Client: The target is a bacterial SGNH/GDSL hydrolase family protein.

Target sequence: MLSYLALGDSYTIGEAVAAEGRWPVRLAASLRAQGVPLAEPQILATTGWTTDELSAAMDAATFEPPYDLVSLLIGVNNQYRGRSADEYREEFHRLLARAIALAGGRPGRVLVLSIPDWSVTPFARDSGRDLARIAAELDEFNAVAQEETARAGAAFVDITPISRAHPALLADDGLHPSGAQYALWAEAAMLVARQLLG

Starting minibinder: MVDWDRLTPDERTILRAEQKILDRGKKNTSLEDLREDLRIQRELRKSVRPGDRLGQLIIDLRIEWLERRIAEREAAEQ

This is the structural model for those sequences.
């Protein structure tokens, strides 16, 4: 049985959706259906976490490395709180290095998902924020994440276009993805993860 | 305690949006889960950096909302 650790925030813990609807749970189930014996994920994620808050939580957590797969999806709350892309780069770089260490020093066992674009949601429409600015800042953060991921030799799954294409696949809060949207993220991630684990 | 009179207009807008998410997303949350959420937010509050004013405000709002919701549920069960 291969081990899986999922690191993130509300988009990983699945705010407002049932546990089976979380994309890391769906990913593991999908890989098992494909004959890859990936265990249920250990999830370290909480709604609202920024990069440094996830890092602090990792300091307090108990892990059983090496993990055969480690996923990282983080940064929307850095954007939401008005933090800079330069700060995000520094902290993401360190988090990615920690994810790689937890994968036994194997960047090829680390999967980074891009940050979904919440500017397309009813919550964003009601937020009073500049929607075009949200989208642009998330593109900038995602460019940072993609660049850092490539430099480290880890895998990158770009789910941001999925979030933009499916603005109605949302949970009841009008912000977080529904289980149906998470299924689409998990499908995109499965295509990449199958090659990493094969 | 969030001091609404000292919020900038942008901060007030953000915090009202946070209240809407809590009202929508946690309206059917059990008392046990509300208590666990509160413990999590209080622990997170300790991790928020001193210069992260918006983070402090958001988490303080969440704590206040949870405290009020828990008190309402406890009173209703007596």
């Amino acid at each position: 049985m291969l081990s899986y650790l999922a690191l993130g925030d509300s988009y990983t813990i699945g705010e407002a959706v049932a546990a089976e609807g979380r994309w890391p749970v769906r990913l593991a189930a999908s890989l098992r259906a494909q004959g890859v014996p990936l265990a249920e994920p250990q999830i370290l994620a909480t709604t609202g976490w920024t990069t440094d808050e996830l890092s602090a939580a990792m300091d307090a957590a108990t892990f059983e490395p090496p993990y055969d797969l480690v996923s990282l999806l983080i940064g929307v709350n850095n954007q939401y709180r008005g933090r800079s892309a330069d700060e995000y780069r520094e902290e993401f770089h360190r988090l990615l290095a920690r994810a790689i260490a937890l994968a036994g020093g194997r960047p090829g066992r680390v999967l980074v998902l891009s940050i979904p674009d919440w500017s397309v949601t009813p919550f964003a429409r009601d937020s009073g924020r500049d929607l075009a600015r949200i989208a642009a800042e998330l593109d900038e953060f995602n460019a940072v994440a993609q660049e850092e991921t490539a430099r480290a030799g880890a895998a990158f799954v770009d789910i941001t276009p999925i979030s933009r294409a499916h603005p109605a696949l949302l949970a009841d809060d009008g912000l977080h993805p529904s289980g149906a949207q998470y299924a689409l993220w998990a499908e995109a991630a499965m295509l990449v993860a199958r090659q990493l684990l094969g | 305690m969030v001091d609404w009179d000292r919020l900038t207009p942008d901060e007030r807008t953000i915090l009202r949006a946070e209240q809407k998410i809590l009202d929508r997303g946690k309206k059917n949350t059990s008392l046990e889960d509300l208590r666990e959420d509160l413990r999590i937010q209080r622990e997170l509050r300790k991790s928020v950096r001193p210069g992260d004013r918006l983070g402090q405000l958001i988490i303080d709002l969440r704590i206040e909302w949870l405290e009020r919701r828990i008190a309402e549920r406890e009173a209703a069960e007596q």

Consultant: Every structure and binding outcome discussed here is a computational prediction, not a measurement.

Client: Would you expect E18Q, L44I and D52M together to loosen this binder's hold on the target?

Consultant: Yes, the predicted hold is far looser, so the start remains the incumbent. Originally, binder Glu18 hydrogen-bonds to target Tyr80, Leu44 rests against target Trp49 and Glu53, and binder Asp52 forms salt bridges with target Arg81 and Arg83. Methionine cannot make those bridges, but the variant has no reliable placement, and no single change can be blamed.

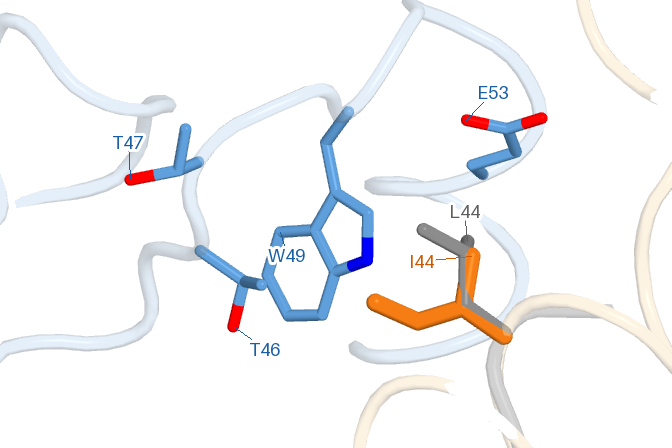
L44I is overlaid on the earlier pose near target Trp49 and Glu53, with the old side chain gray, the new one orange and target residues blue. Here and below, any dashes link polar atoms that lie close in one sampled model; some don't hold up in repeat predictions, and the text doesn't count them.

Client: Does T13A make the binder bind better?

Consultant: Yes, predicted binding goes up, and this becomes the incumbent. Thr13 grazes target Ser127 and Gly128, while alanine grazes only Ser127. Such faint contacts don't explain the gain.

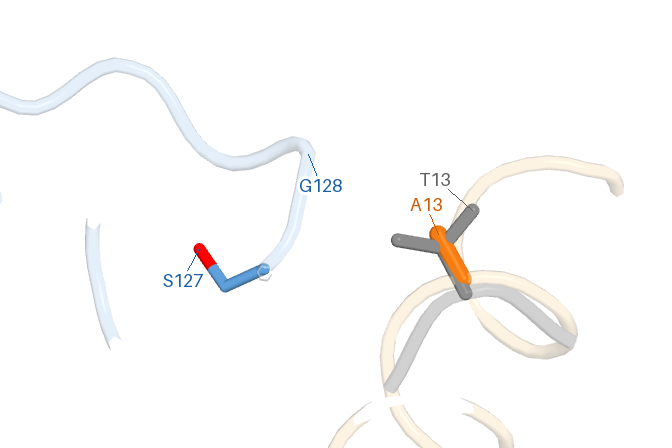
T13A is shown beside target Ser127 and Gly128.

Client: Does A13L render the binder less effective?

Consultant: Yes, it is predicted to be less effective, so Ala13 stays. Leucine reaches from the first helix to brush target Gly128 as well as Ser127, much as threonine does, without packing firmly.

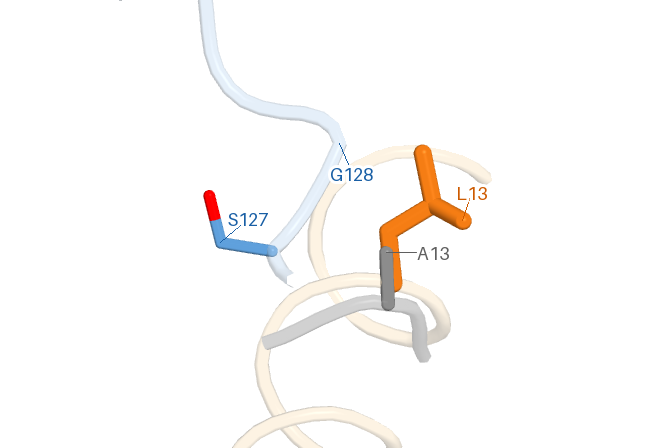
A13L is shown beside target Ser127 and Gly128.

Client: I'm curious whether L44H leaves the target bound more firmly than the incumbent does.

Consultant: Yes, far more firmly in the model, and His44 is carried forward. On the second helix, histidine keeps leucine's contacts with target Trp49 and Glu53, adds Gly48, and hydrogen-bonds to Glu53. A compact polar ring probably suits a patch offering both an aromatic surface and a carboxylate.

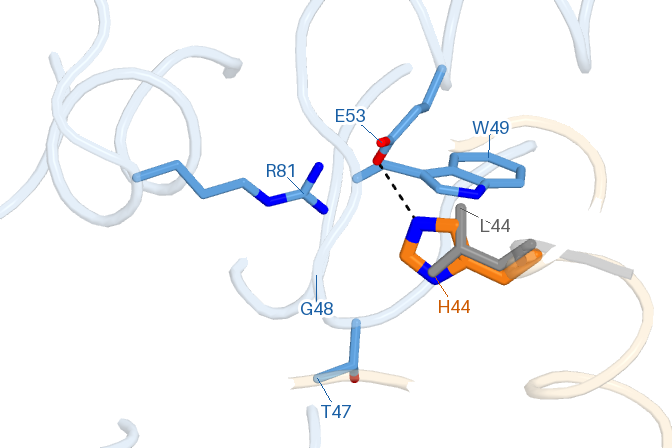
L44H appears with target Gly48, Trp49 and Glu53.

Client: Can you tell me whether combining E18M, R24T and R49N improves or worsens binding?

Consultant: It greatly worsens predicted binding, and the incumbent stands. In the incumbent, Glu18 bonds to target Tyr80, Arg24 pairs with target Asp126, and the loop residue Arg49 forms salt bridges with target Asp52, Glu87 and Glu91. The variant cannot be placed with confidence. Lost charge pairing is a plausible cause, though the three changes aren't separated.

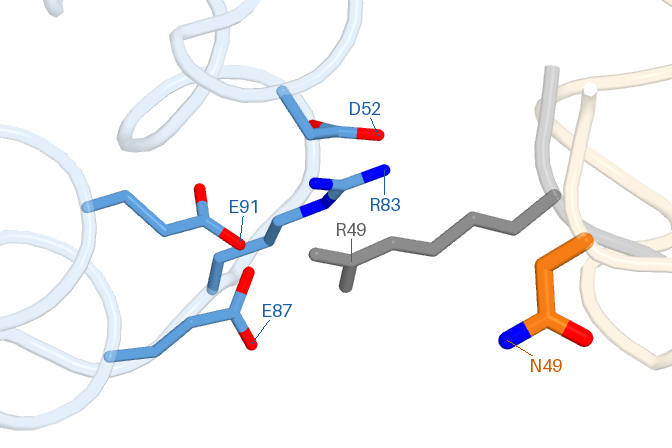
R49N appears with target Asp52, Arg83, Glu87 and Glu91.

Client: How does D10E alter the interaction?

Consultant: It leaves the predicted interaction essentially unaltered, and Asp10 stays. Neither acid makes lasting contact with the target from this spot on the first helix.

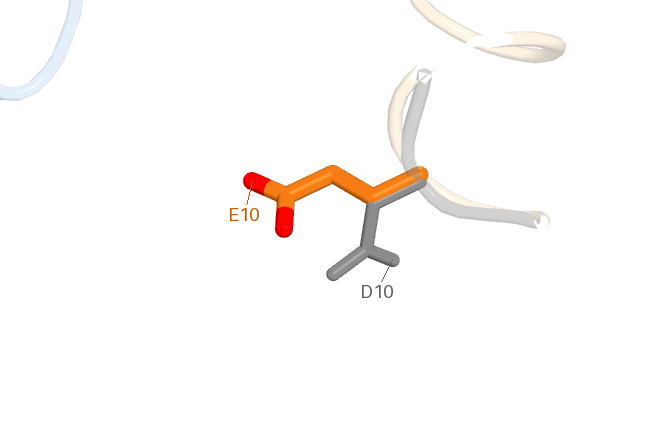
D10E is shown with no target residue close enough to draw.

Client: Would you expect H44Y to loosen the hold?

Consultant: Yes, the modelled hold loosens, so His44 remains. Tyrosine keeps the packing and the bond to target Glu53, and adds hydrogen bonds to target Arg81 and the backbone of Gly48 and Trp49. The contacts don't explain the loss: extra hydrogen bonds need not mean a better design.

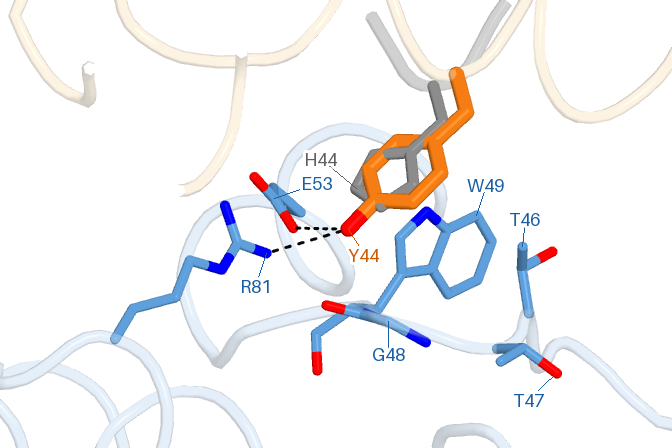
H44Y is drawn among target Gly48, Trp49, Glu53 and Arg81.

Client: Do K26Y, H44L and R49N together make it bind better?

Consultant: No, it is predicted to bind far worse, and none is kept. This step gives up Lys26's salt bridge to target Glu15, His44's bond to target Glu53 and Arg49's acidic partners, and no dependable binding arrangement emerges. Leu44 supports one in the starting design, so the other changes probably contribute.

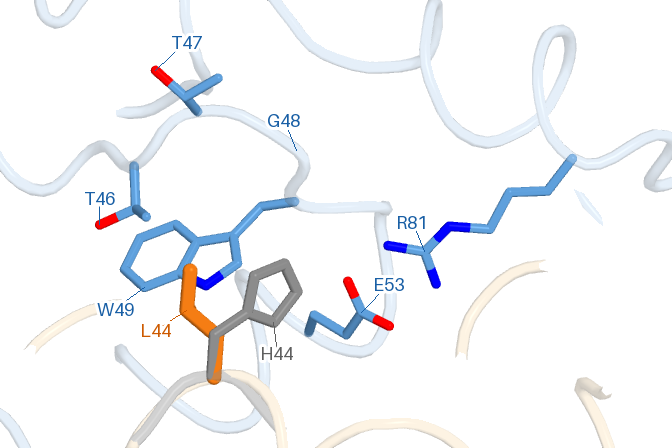
H44L is overlaid on the earlier pose near target Gly48, Trp49 and Glu53.

Client: Does R6K render the binder less effective?

Consultant: No, it is predicted to be about equally effective, and Arg6 stays. The swap preserves the positive charge at a loop position where neither residue steadily touches the target.

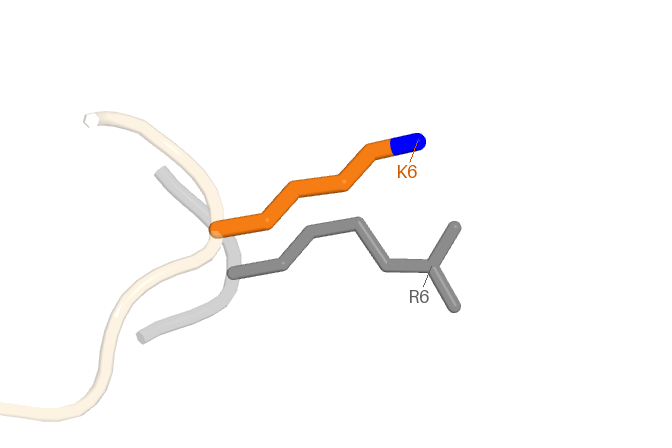
R6K is shown with no target residue within drawing range.

Client: Does H44Q leave the target bound more firmly than the incumbent does?

Consultant: No, less firmly in the prediction, so histidine stays. Glutamine still bonds to target Glu53 and lies against Trp49, and it adds a bond to Gly48's backbone, but it loses the packing on Gly48 and Glu53. A flexible amide may fit this patch less well than histidine's small ring.

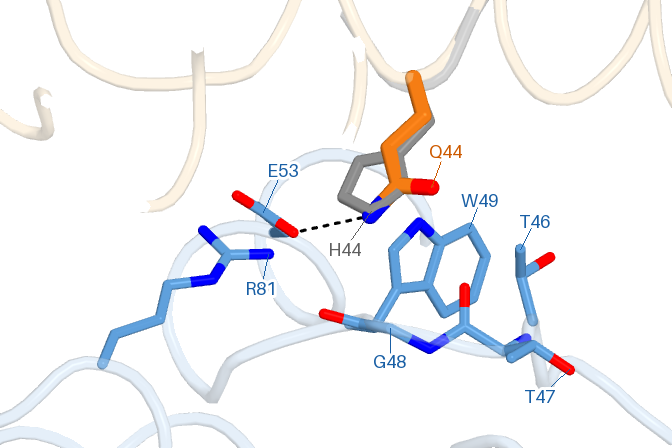
H44Q is drawn among target Gly48, Trp49 and Glu53.

Client: Does E18F improve or worsen binding?

Consultant: Neither; it looks neutral in the model, and Glu18 is retained. Phenylalanine loses the hydrogen bond to target Tyr80 but sits against both Tyr80 and Phe123. Elsewhere, binder Ile40 and Gln41 gain contacts with target Thr46 and Thr47, while Ile14 leaves target Arg129. The gains and losses may cancel.

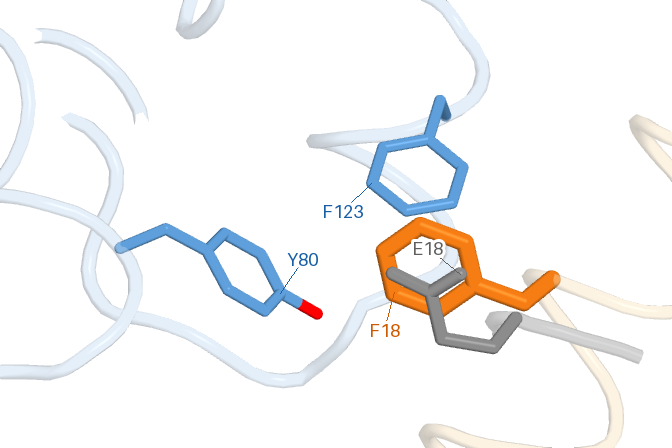
E18F appears with target Tyr80 and Phe123.

Client: State how A13S alters the interaction.

Consultant: The computed interaction is much the same, so Ala13 stays. Serine turns a light touch on target Ser127 into a hydrogen bond to its backbone, while binder Ala17 loses contact with that residue, perhaps offsetting it.

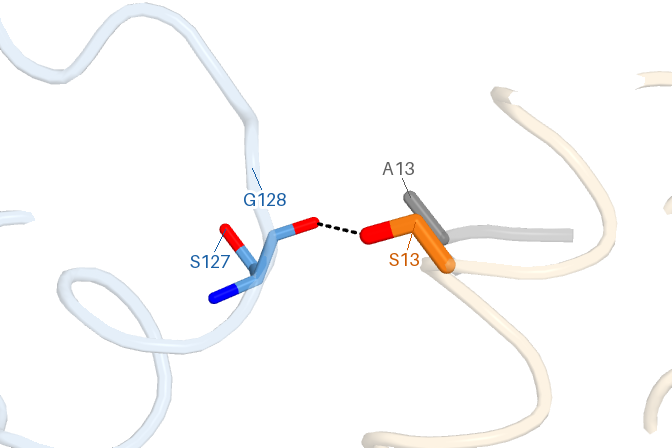
A13S is shown beside target Ser127 and Gly128.

Client: Would you expect G55L to loosen the hold?

Consultant: Yes, the predicted hold loosens sharply, and Gly55 stays. This glycine on the third helix just skims target Arg81. Leucine may crowd that arginine, a partner of binder Asp52, or disturb the binder's own fold, but without a trustworthy placement both are conjecture.

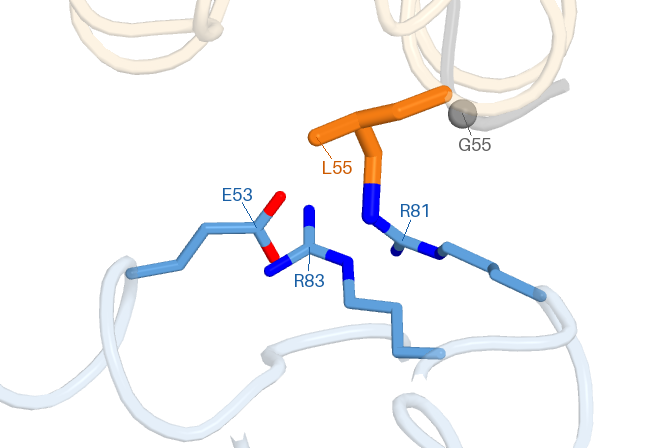
G55L appears with target Glu53, Arg81 and Arg83.

Client: Do E18Y, H44L and R49G together make it bind better?

Consultant: No, predicted binding is far worse, and the incumbent stands. The binder shifts, with Tyr18 lying against target Gly48 and Tyr80 and bonding to Asn77. Leu44 lacks the bond to target Glu53, and Gly49 loses all of arginine's salt bridges. Leucine already ranks well below histidine at position 44, but each change's share here is unknown.

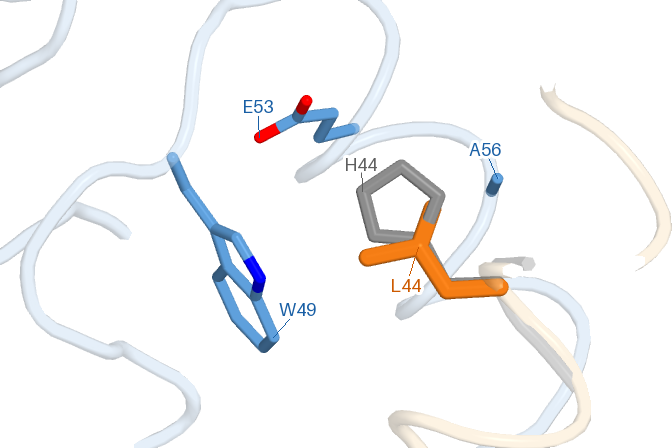
H44L is shown near target Trp49, Glu53 and Ala56, with the old binder overlaid on the new pose.

Client: Do I21A, Q56N and I58A render the binder less effective?

Consultant: No, it is predicted to be more effective, and all three are carried forward. Ala21 keeps target Phe123 and Asp173 but loses Leu175, Ala58 gives up target Tyr80, and position 56 has no stable contact either way. Meanwhile, binder Ile14 moves from target Arg129 onto Tyr80, Phe123 and Ser127. Trimming bulk may let the first helix settle against those aromatic rings, though no single change earns the credit.

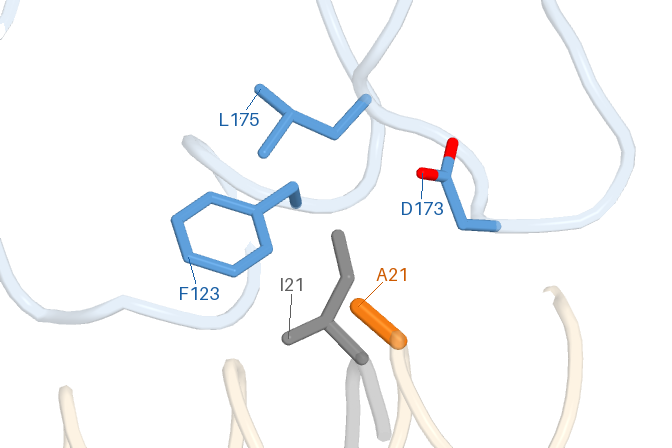
I21A appears with target Phe123, Asp173 and Leu175.

Client: I'm curious whether R49P, D52E and G55S leave the target bound more firmly.

Consultant: No, far less firmly in the model, so none is kept. Binder Glu52 preserves the bridges to target Arg81 and Arg83, and Ser55 rests against Arg81. Pro49, however, merely brushes Arg83 and abandons target Asp52, Glu87 and Glu91, while Ile14 slips off target Tyr80 and Phe123. Losing Arg49 is a likely factor, though it never changes alone.

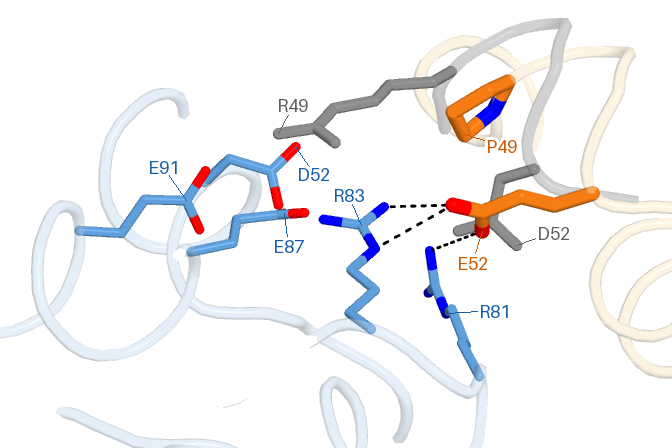
R49P and D52E are drawn with target Asp52, Arg81, Arg83, Glu87 and Glu91.

Client: Can you tell me whether A13Y improves or worsens binding?

Consultant: Neither; the prediction is about level, and Ala13 stays. Tyrosine leans on target Gly128, which alanine only grazes, while binder Ala21 loses target Asp173. With so large a residue tolerated, size alone cannot explain position 13.

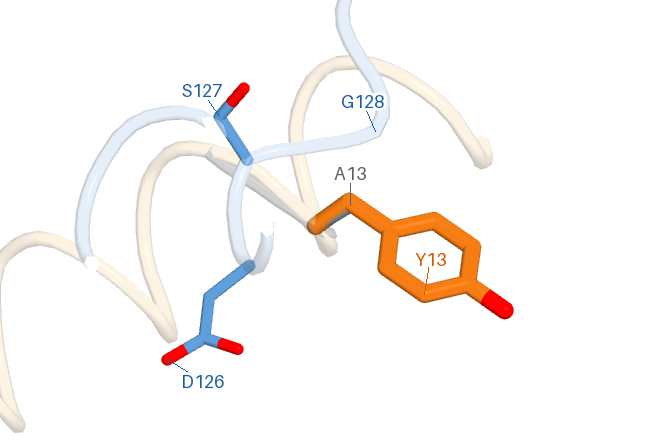
A13Y is shown beside target Asp126, Ser127 and Gly128.

Client: Which design ranks best overall?

Consultant: The one carrying T13A, I21A, L44H, Q56N and I58A. Its predicted binding is far better than the start's, and its interface is confidently modelled.

Its sequence: MVDWDRLTPDERAILRAEQKALDRGKKNTSLEDLREDLRIQREHRKSVRPGDRLGNLAIDLRIEWLERRIAEREAAEQ

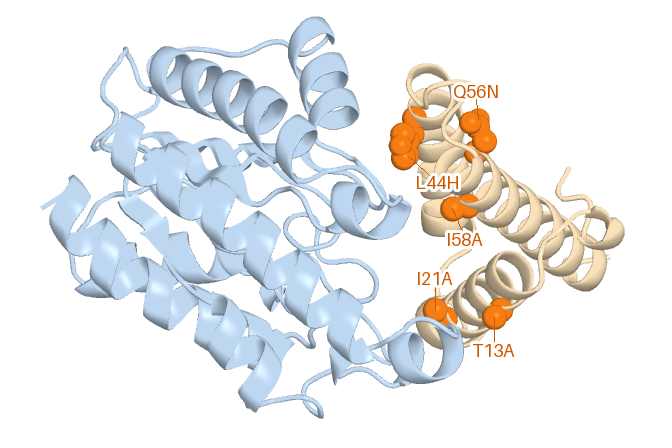
The whole final complex shows the target in pale blue and the binder in pale orange, with side chains that differ from the start as orange spheres.

Client: What does this target want from a binder?

Consultant: The predictions favor histidine at binder position 44, against target Gly48 and Trp49 and bonded to Glu53. Along the first helix, they favor nonpolar Ile14, Ala17 and Ala21 around target Phe123, with glutamate or phenylalanine at 18 against target Tyr80. Position 13 accepts alanine, serine or tyrosine.

The favored design also matches charges: Arg49 meets target Asp52, Glu87 and Glu91, binder Asp52 meets target Arg81 and Arg83, Lys26 and Arg62 meet target Glu15, and Lys20 meets target Asp126. None of these pairings is tested in isolation.

The predictions argue against leucine, tyrosine or glutamine at 44, threonine or leucine at 13, leucine in place of Gly55, and combinations that strip away the salt bridges of binder Arg49 or Asp52.